Editing a minibinder against a bacterial 4-oxalocrotonate tautomerase

Target sequence: MPFVRISLRKGKSQEYLAALADNVQRALVETFDVPENDRFQAIHQHDENELIFDRSYLAGPRSDDFVYISVTIGRPRTGEMKAALYRRVAELLTQSPGLRPQDLMIVVSTSAPEDWSFGNGIAQMTDPDWRLQIAGGRQ

Starting minibinder: SEERRREREEEAEAFARRWLKQYFNNLLKRLKREGDPDVQKDELSDENLDVMIDLFFMFYDYNPEDLDEEDLEEIVEEHEEYLEDLVRMYAR

In silico complex, binder last:
């Protein structure tokens, strides 16, 4: 169930945004063993004053095409799996939509079951009555 | 054939689910022996066991048709704390 947030500056085409989202998902399926149908993504398009980043922190030079990708996961992955994800995302995004690796920044955050409500204000992973609270009449 | 592949996947999933039900039942017995205050029931219903397994596979991105016994032994060790919490929640 990973949740992906993709942050970049406004001005890219719908095809560009689709390529970002599709190829990040492809990398997750390939390197993190994410089931193909488990896809949660938000694309955040910012005005120039709403995405602020260092041009040279440990990488760069970063351009105005900078893309920040946040991935929240449940199952912990090893450092080797994470390194494989970073390489694969860079490879795929370089090919399509043509993002320079210097403009790509990724963070992976591991979460616990209690950190999630999947809806209805219910902590489904830690509340044994969760089905009764959402289903109403579900058999 | 497609039918044979589906049958093998169903058998693999059924094995993983039976294995985990046995694991949860053994975990319940251990927690009761240890005097865990959250474990009040003597048994877990089959319905609750299925829900507990579903939550585990869904949150942690496990495909049950891909898990053999060695995999199952590894993943329950990795997630022991949450699996104990599941027993506490459903055997309260």
């Amino acid at each position: 169930m990973p949740f992906v947030r993709i942050s970049l500056r406004k001005g890219k085409s719908q095809e560009y945004l689709a390529a970002l989202a599709d190829n990040v998902q492809r990398a997750l399926v390939e390197t993190f063993d994410v089931p193909e149908n488990d896809r949660f993504q938000a694309i955040h398009q910012h005005d120039e004053n709403e995405l602020i980043f260092d041009r040279s922190y440990l990488a760069g030079p970063r351009s105005d095409d900078f893309v920040y990708i946040s991935v929240t996961i449940g199952r912990p992955r090893t450092g080797e799996m994470k390194a494989a994800l970073y390489r694969r995302v860079a490879e795929l995004l370089t090919q399509s939509p043509g993002l320079r690796p210097q403009d790509l920044m990724i963070v992976v955050s591991t979460s616990a079951p209690e950190d999630w409500s999947f809806g209805n204000g219910i902590a489904q992973m830690t509340d044994p009555d969760w089905r009764l609270q959402i289903a109403g009449g579900r058999q | 054939s497609e039918e044979r592949r589906r049958e093998r996947e169903e058998e693999a999933e059924a094995f993983a689910r039976r294995w985990l039900k046995q694991y949860f039942n053994n975990l319940l017995k251990r927690l009761k022996r240890e005097g865990d205050p959250d474990v009040q029931k003597d048994e877990l219903s089959d319905e609750n066991l299925d829900v507990m397994i579903d939550l585990f596979f869904m949150f942690y991105d496990y495909n049950p048709e891909d898990l053999d016994e060695e995999d199952l032994e590894e993943i329950v060790e990795e997630h022991e704390e949450y699996l104990e919490d599941l027993v506490r929640m459903y055997a309260r």

All structures and binding outcomes here are computational predictions, and none has been measured.

1. The first step made the binder edits L55F+Y62K. L55, in helix 2, lay against target M125 and W130, and the loop residue Y62 against target R75. The calculation strongly disfavored the pair, and no reliable binding mode emerged. Phenylalanine may have crowded the leucine's site, or lysine may have been repelled by R75. The starting design remained the incumbent.

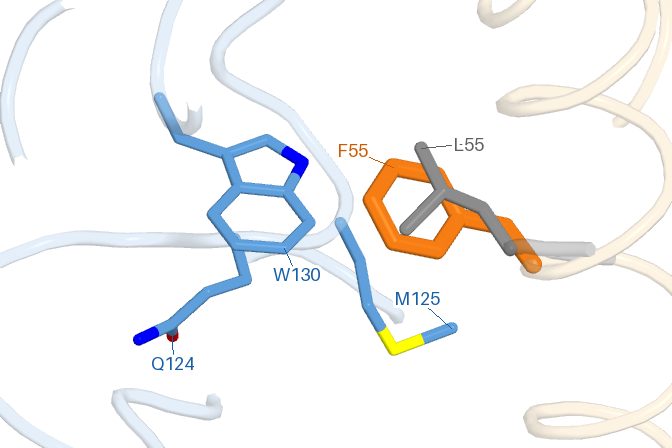
Binder edit L55F near target Q124, M125 and W130, with the old side chain gray, the new one orange and target residues blue. In every panel, a dashed line is a polar contact in that particular model; the text goes by what most predictions agree on, which may be fewer bonds.

2. Next came F59I+E78A. F59, in helix 2, nestled among target M1, G74, A112, P113, W116 and M125, while E78, in helix 3, only grazed target P76. The predicted effect was strongly negative, leaving the binder's placement uncertain. A smaller, branched isoleucine probably could not match the ring's fit in this largely nonpolar pocket, although E78A may have contributed.

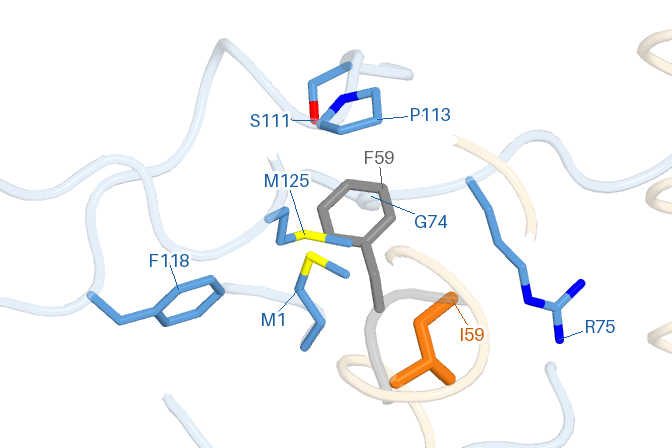
F59I among target M1, G74, P113, F118 and M125.

3. L55R+Y62F revisited the binder's contacts with target M125 and W130 (from L55) and R75 (from Y62). This variant was expected to be a much weaker binder, and it could not be positioned with confidence. Putting a charge on a greasy patch is a plausible cause, but the loss of the tyrosine hydroxyl was not tested separately.

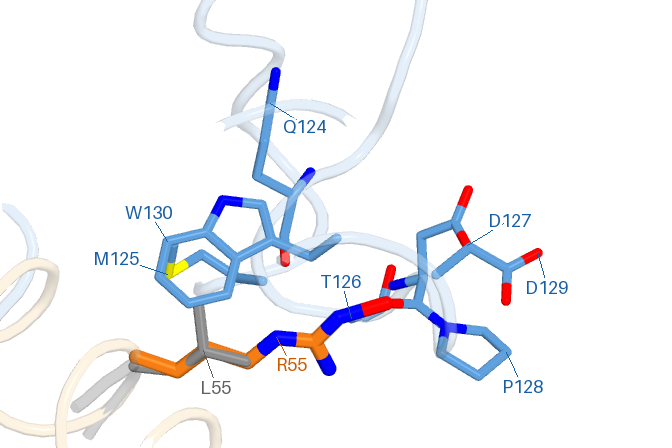
L55R beside target M125, T126, P128 and W130.

4. L55M+E78R replaced the leucine resting on target M125 and W130 and the glutamate at the edge of target P76. The modelled interface deteriorated sharply, with no dependable arrangement of the chains. Methionine is hydrophobic too, so leucine's particular shape may matter; alternatively, the charge reversal at binder position 78 was responsible.

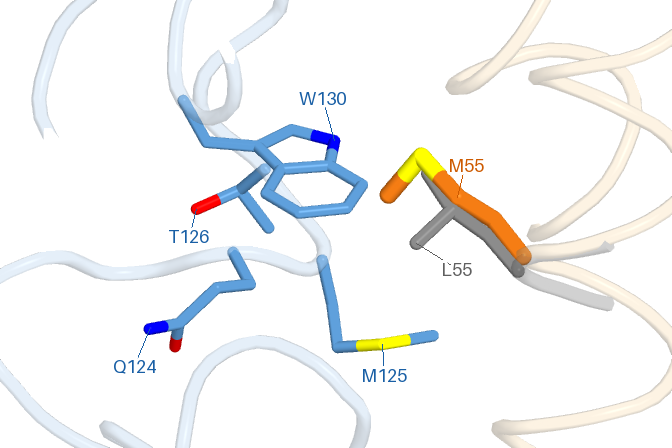
L55M near target M125 and W130, with the variant laid onto the earlier design's pose.

5. In E78D+Y82F, both edits lay in helix 3. E78 skimmed target P76, whereas Y82 leaned on target P113 and M125 and hydrogen-bonded to the M125 backbone. The combination was computed to be highly unfavorable and gave no trustworthy complex. Phenylalanine lacks the hydroxyl for that bond, a likely cost, though the shortened acid could share the blame.

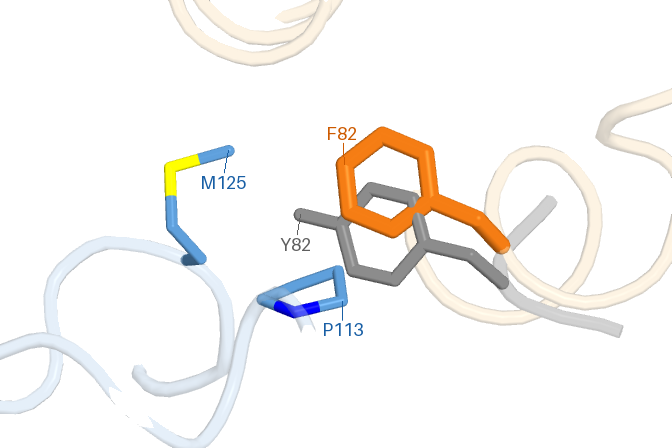
Y82F next to target P113 and M125.

6. L55V+F59Y altered two helix 2 residues that both touched target M125, with L55 also reaching target W130 and F59 occupying the pocket beside target P113. The pair was heavily disfavored by the calculation, and its docking was unresolved. Valine may have left a gap, or the added hydroxyl may have suited the pocket poorly.

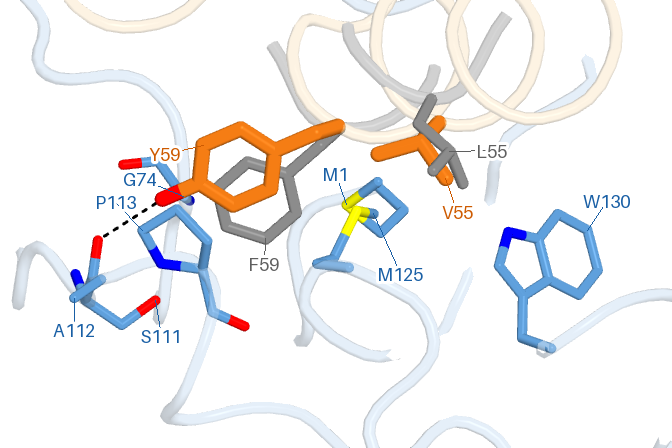
F59Y and L55V with target M1, G74, P113, M125 and W130.

7. F56I+M58A also fell in helix 2. F56 had no consistent contact with the target, and M58 just brushed target M1. The modelled interface improved, and this variant became the incumbent. I56 still made no lasting contact, and A58 lightly touched target M1 and D38. In the nearby binder loop, D61 gained a salt bridge to target R75 and moved away from the like charge of target D38, while losing its hydrogen bond to the target M1 backbone. Binder N63 gained a hydrogen bond to the target D33 backbone. The smaller side chains may have let the loop settle differently, but neither edit can be credited alone.

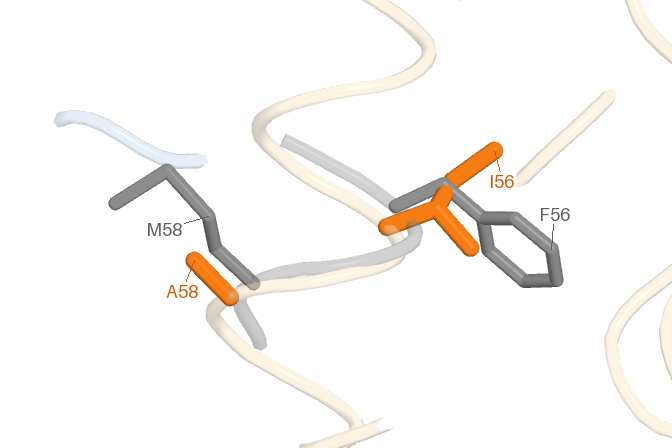
M58A and F56I, with no target residue close enough to be drawn.

8. E47R+Y90V was made on the new incumbent. There, E47 in helix 2 formed a salt bridge with target R131, and Y90 in helix 3 lay on target P128 and hydrogen-bonded to target W130. A much weaker binder was predicted. R47 rested against target L132 instead, and V90 kept only the P128 contact. The loop around binder D61 and N63 also reverted, undoing its gains from step 7. Losing these polar links probably accounts for the decline.

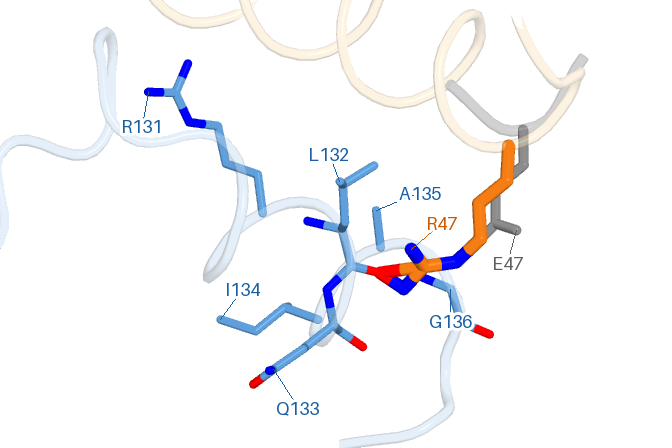
E47R near target R131, L132 and Q133.

9. L86R+M89E changed helix 3, where L86 made slight contact with target M125 and M89 covered target T126 and P128. The calculation came out firmly against it. R86 touched T126 and hydrogen-bonded to its backbone, but E89 retained only P128. Binder Y90 lost its bond to target W130, and the D61 loop reverted again. One new hydrogen bond apparently could not offset the disruption from placing charges on this hydrophobic face.

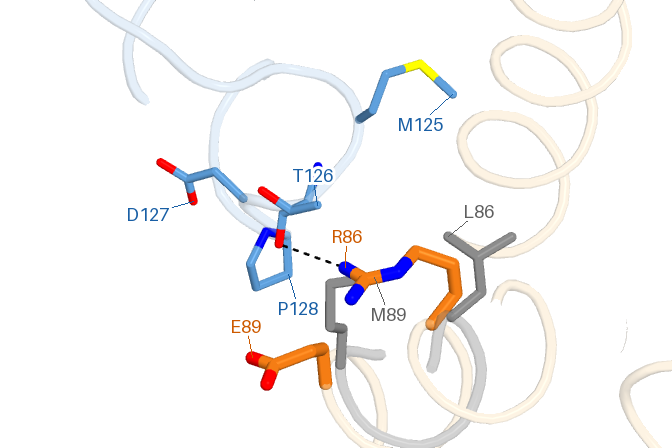
M89E and L86R beside target M125, T126, D127 and P128.

10. F59M+Y90I exchanged two aromatic residues. In the incumbent, F59's pocket also included target F118, and Y90 met target P128 and W130. The edits were computed to be very unfavorable, and no convincing complex formed. Flexible methionine may be a poor substitute for a rigid ring, and isoleucine cannot make the hydrogen bond to W130.

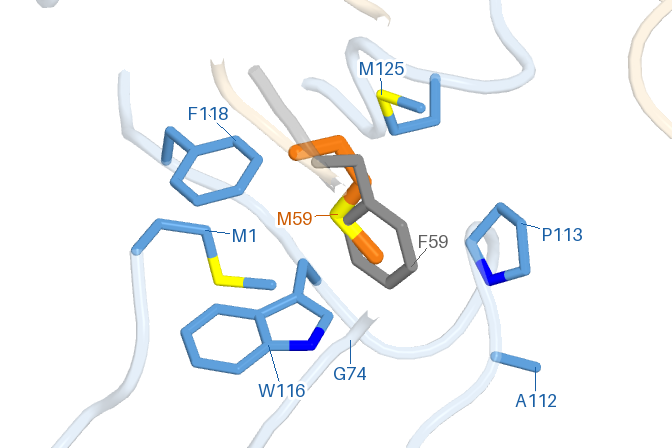
F59M surrounded by target M1, P113, W116, F118 and M125.

11. Y62Q+Y90V replaced the tyrosine lying along target R75 and the one engaging target P128 and W130. The predicted effect was negative and large, with the binding mode in doubt. Y90V had already appeared in a disfavored pair, so the cost of Y62Q is unclear, though glutamine offers arginine no aromatic face.

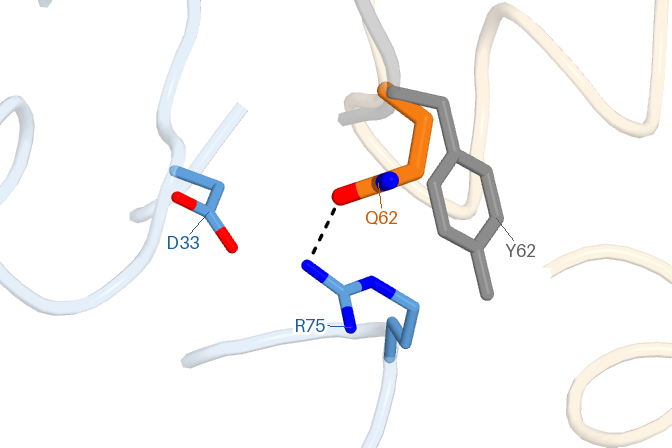
Y62Q near target D33 and R75.

12. D61V+M89I followed. D61 formed salt bridges with target R75 and R77, touched target P35 and bonded to R75 through its own backbone; M89 lay over target T126 and P128. The modelled interface deteriorated severely, and the binder had no well-defined position. Valine cannot pair with either arginine, which seems the likeliest cause, although isoleucine also has less reach than methionine.

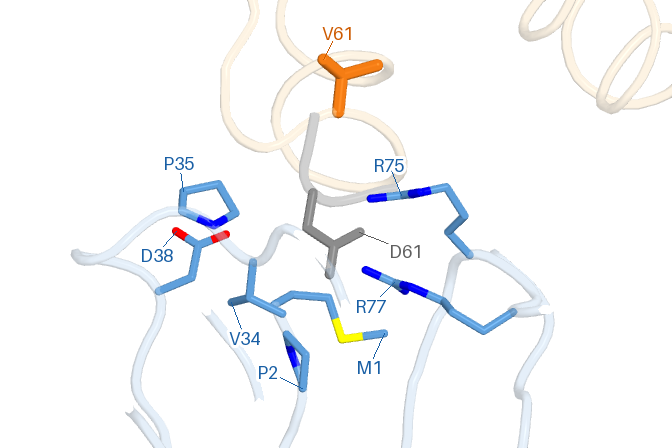
D61V near target P35, D38, R75 and R77, with the variant laid onto the earlier design's pose.

13. Y62S+L86P took away the ring beside target R75 and the leucine on the fringe of target M125. This design was expected to bind far more weakly, and its placement was unreliable. Serine offers little surface to R75, and proline could have distorted helix 3.

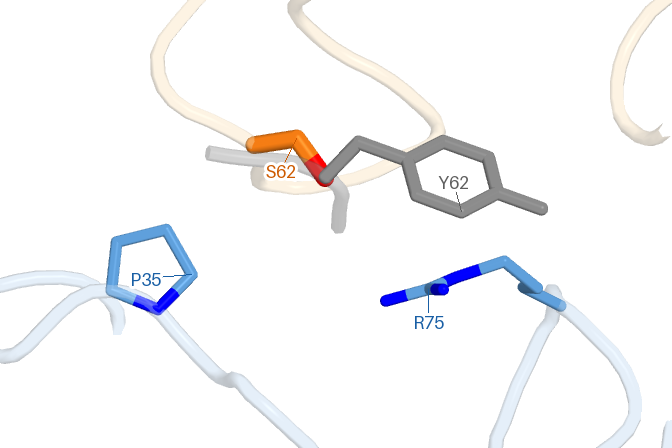
Y62S with target P35 and R75.

14. F59L+M89Y edited the binder's contacts with the pocket around target W116 and F118 (from F59) and with target T126 and P128 (from M89). The calculation disfavored it by a wide margin and settled on no credible pose. Leucine may have underfilled the pocket, or tyrosine may have been too bulky at position 89.

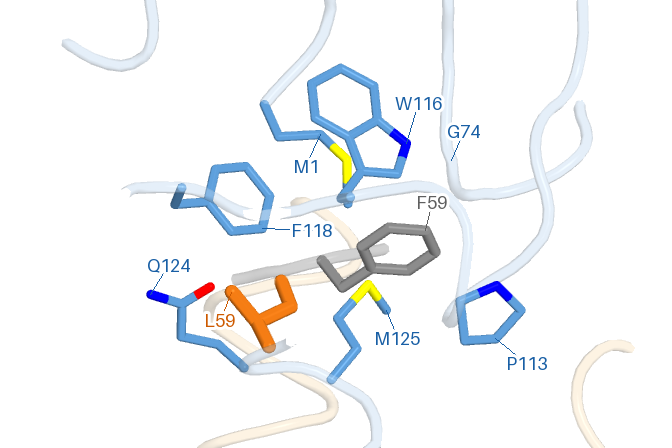
F59L among target M1, P113, W116, F118 and M125.

15. F59W+Y60F changed the same pocket residue and its neighbor Y60, which touched target G74 and R75 and hydrogen-bonded to R75 through its backbone. The result was computed to be strongly unfavorable, again without a secure binding mode. Phenylalanine at position 60 could in principle keep a backbone bond, so an oversized tryptophan is the more natural suspect, though this was not isolated.

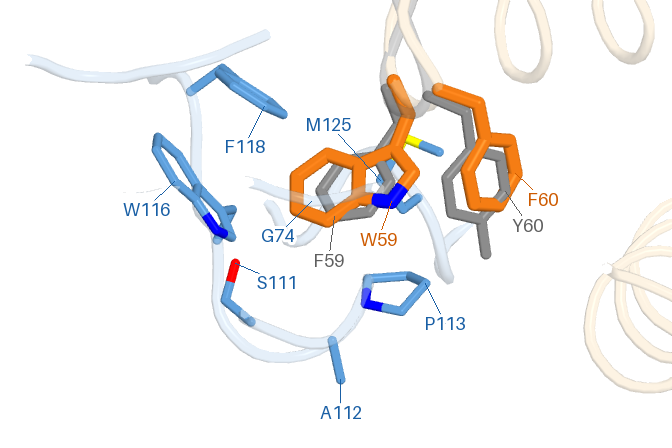
F59W and Y60F near target G74, P113, W116, F118 and M125.

16. E10R+D66K swapped two acidic binder residues for basic ones, in helix 1 and a loop respectively. Neither original residue made sustained contact with the target. The predicted effect was positive, and the variant became the incumbent. R10 and K66 formed no persistent contacts either, so the contacts do not explain the gain.

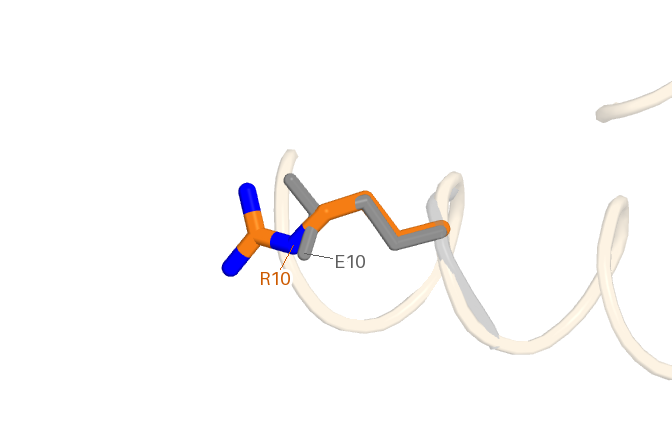
E10R, with no target residue near enough to be shown.

The best design carried F56I+M58A and E10R+D66K. It was expected to be a much stronger binder than the starting design, and its interface was modelled with confidence.

Final minibinder: SEERRREREREAEAFARRWLKQYFNNLLKRLKREGDPDVQKDELSDENLDVMIDLIFAFYDYNPEKLDEEDLEEIVEEHEEYLEDLVRMYAR

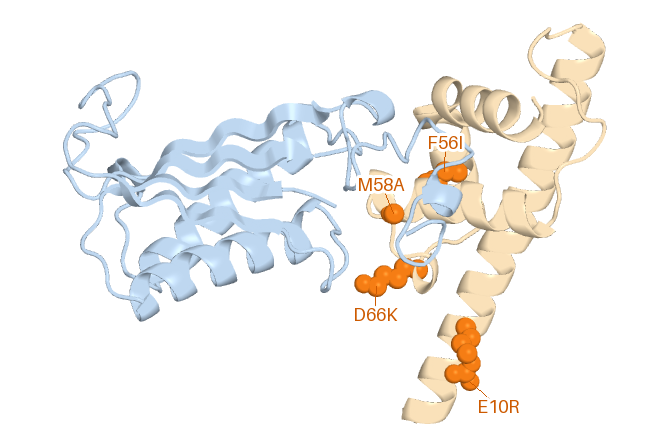
The whole final complex, with the target pale blue, the binder pale orange and side chains that differ from the start as orange spheres.

For this target, the predictions favor a closely fitted hydrophobic center. Binder F59 fills the pocket lined by target M1, P113, W116, F118 and M125, and every variant with a smaller, larger or more polar residue there was disfavored. Binder V51 and L55 cover target W130, and M89 spans target T126 and P128. Tyrosines suit binder positions 82 and 90, combining nonpolar contact with hydrogen bonds to the target M125 backbone and W130, respectively.

Around that center, the predictions favor acids facing the target's arginines: binder D61 for R75 and R77, and binder E47 for R131. Binder Y60 and Y62 also lie against R75, and N63 bonds to the target D33 backbone. Because edits came in pairs, each position's importance remains an inference. The calculations argue against resizing the central side chains, putting charges on the hydrophobic face, or removing those acids and hydroxyls. The computed gains came from editing residues with little or no target contact while leaving the main contact residues intact.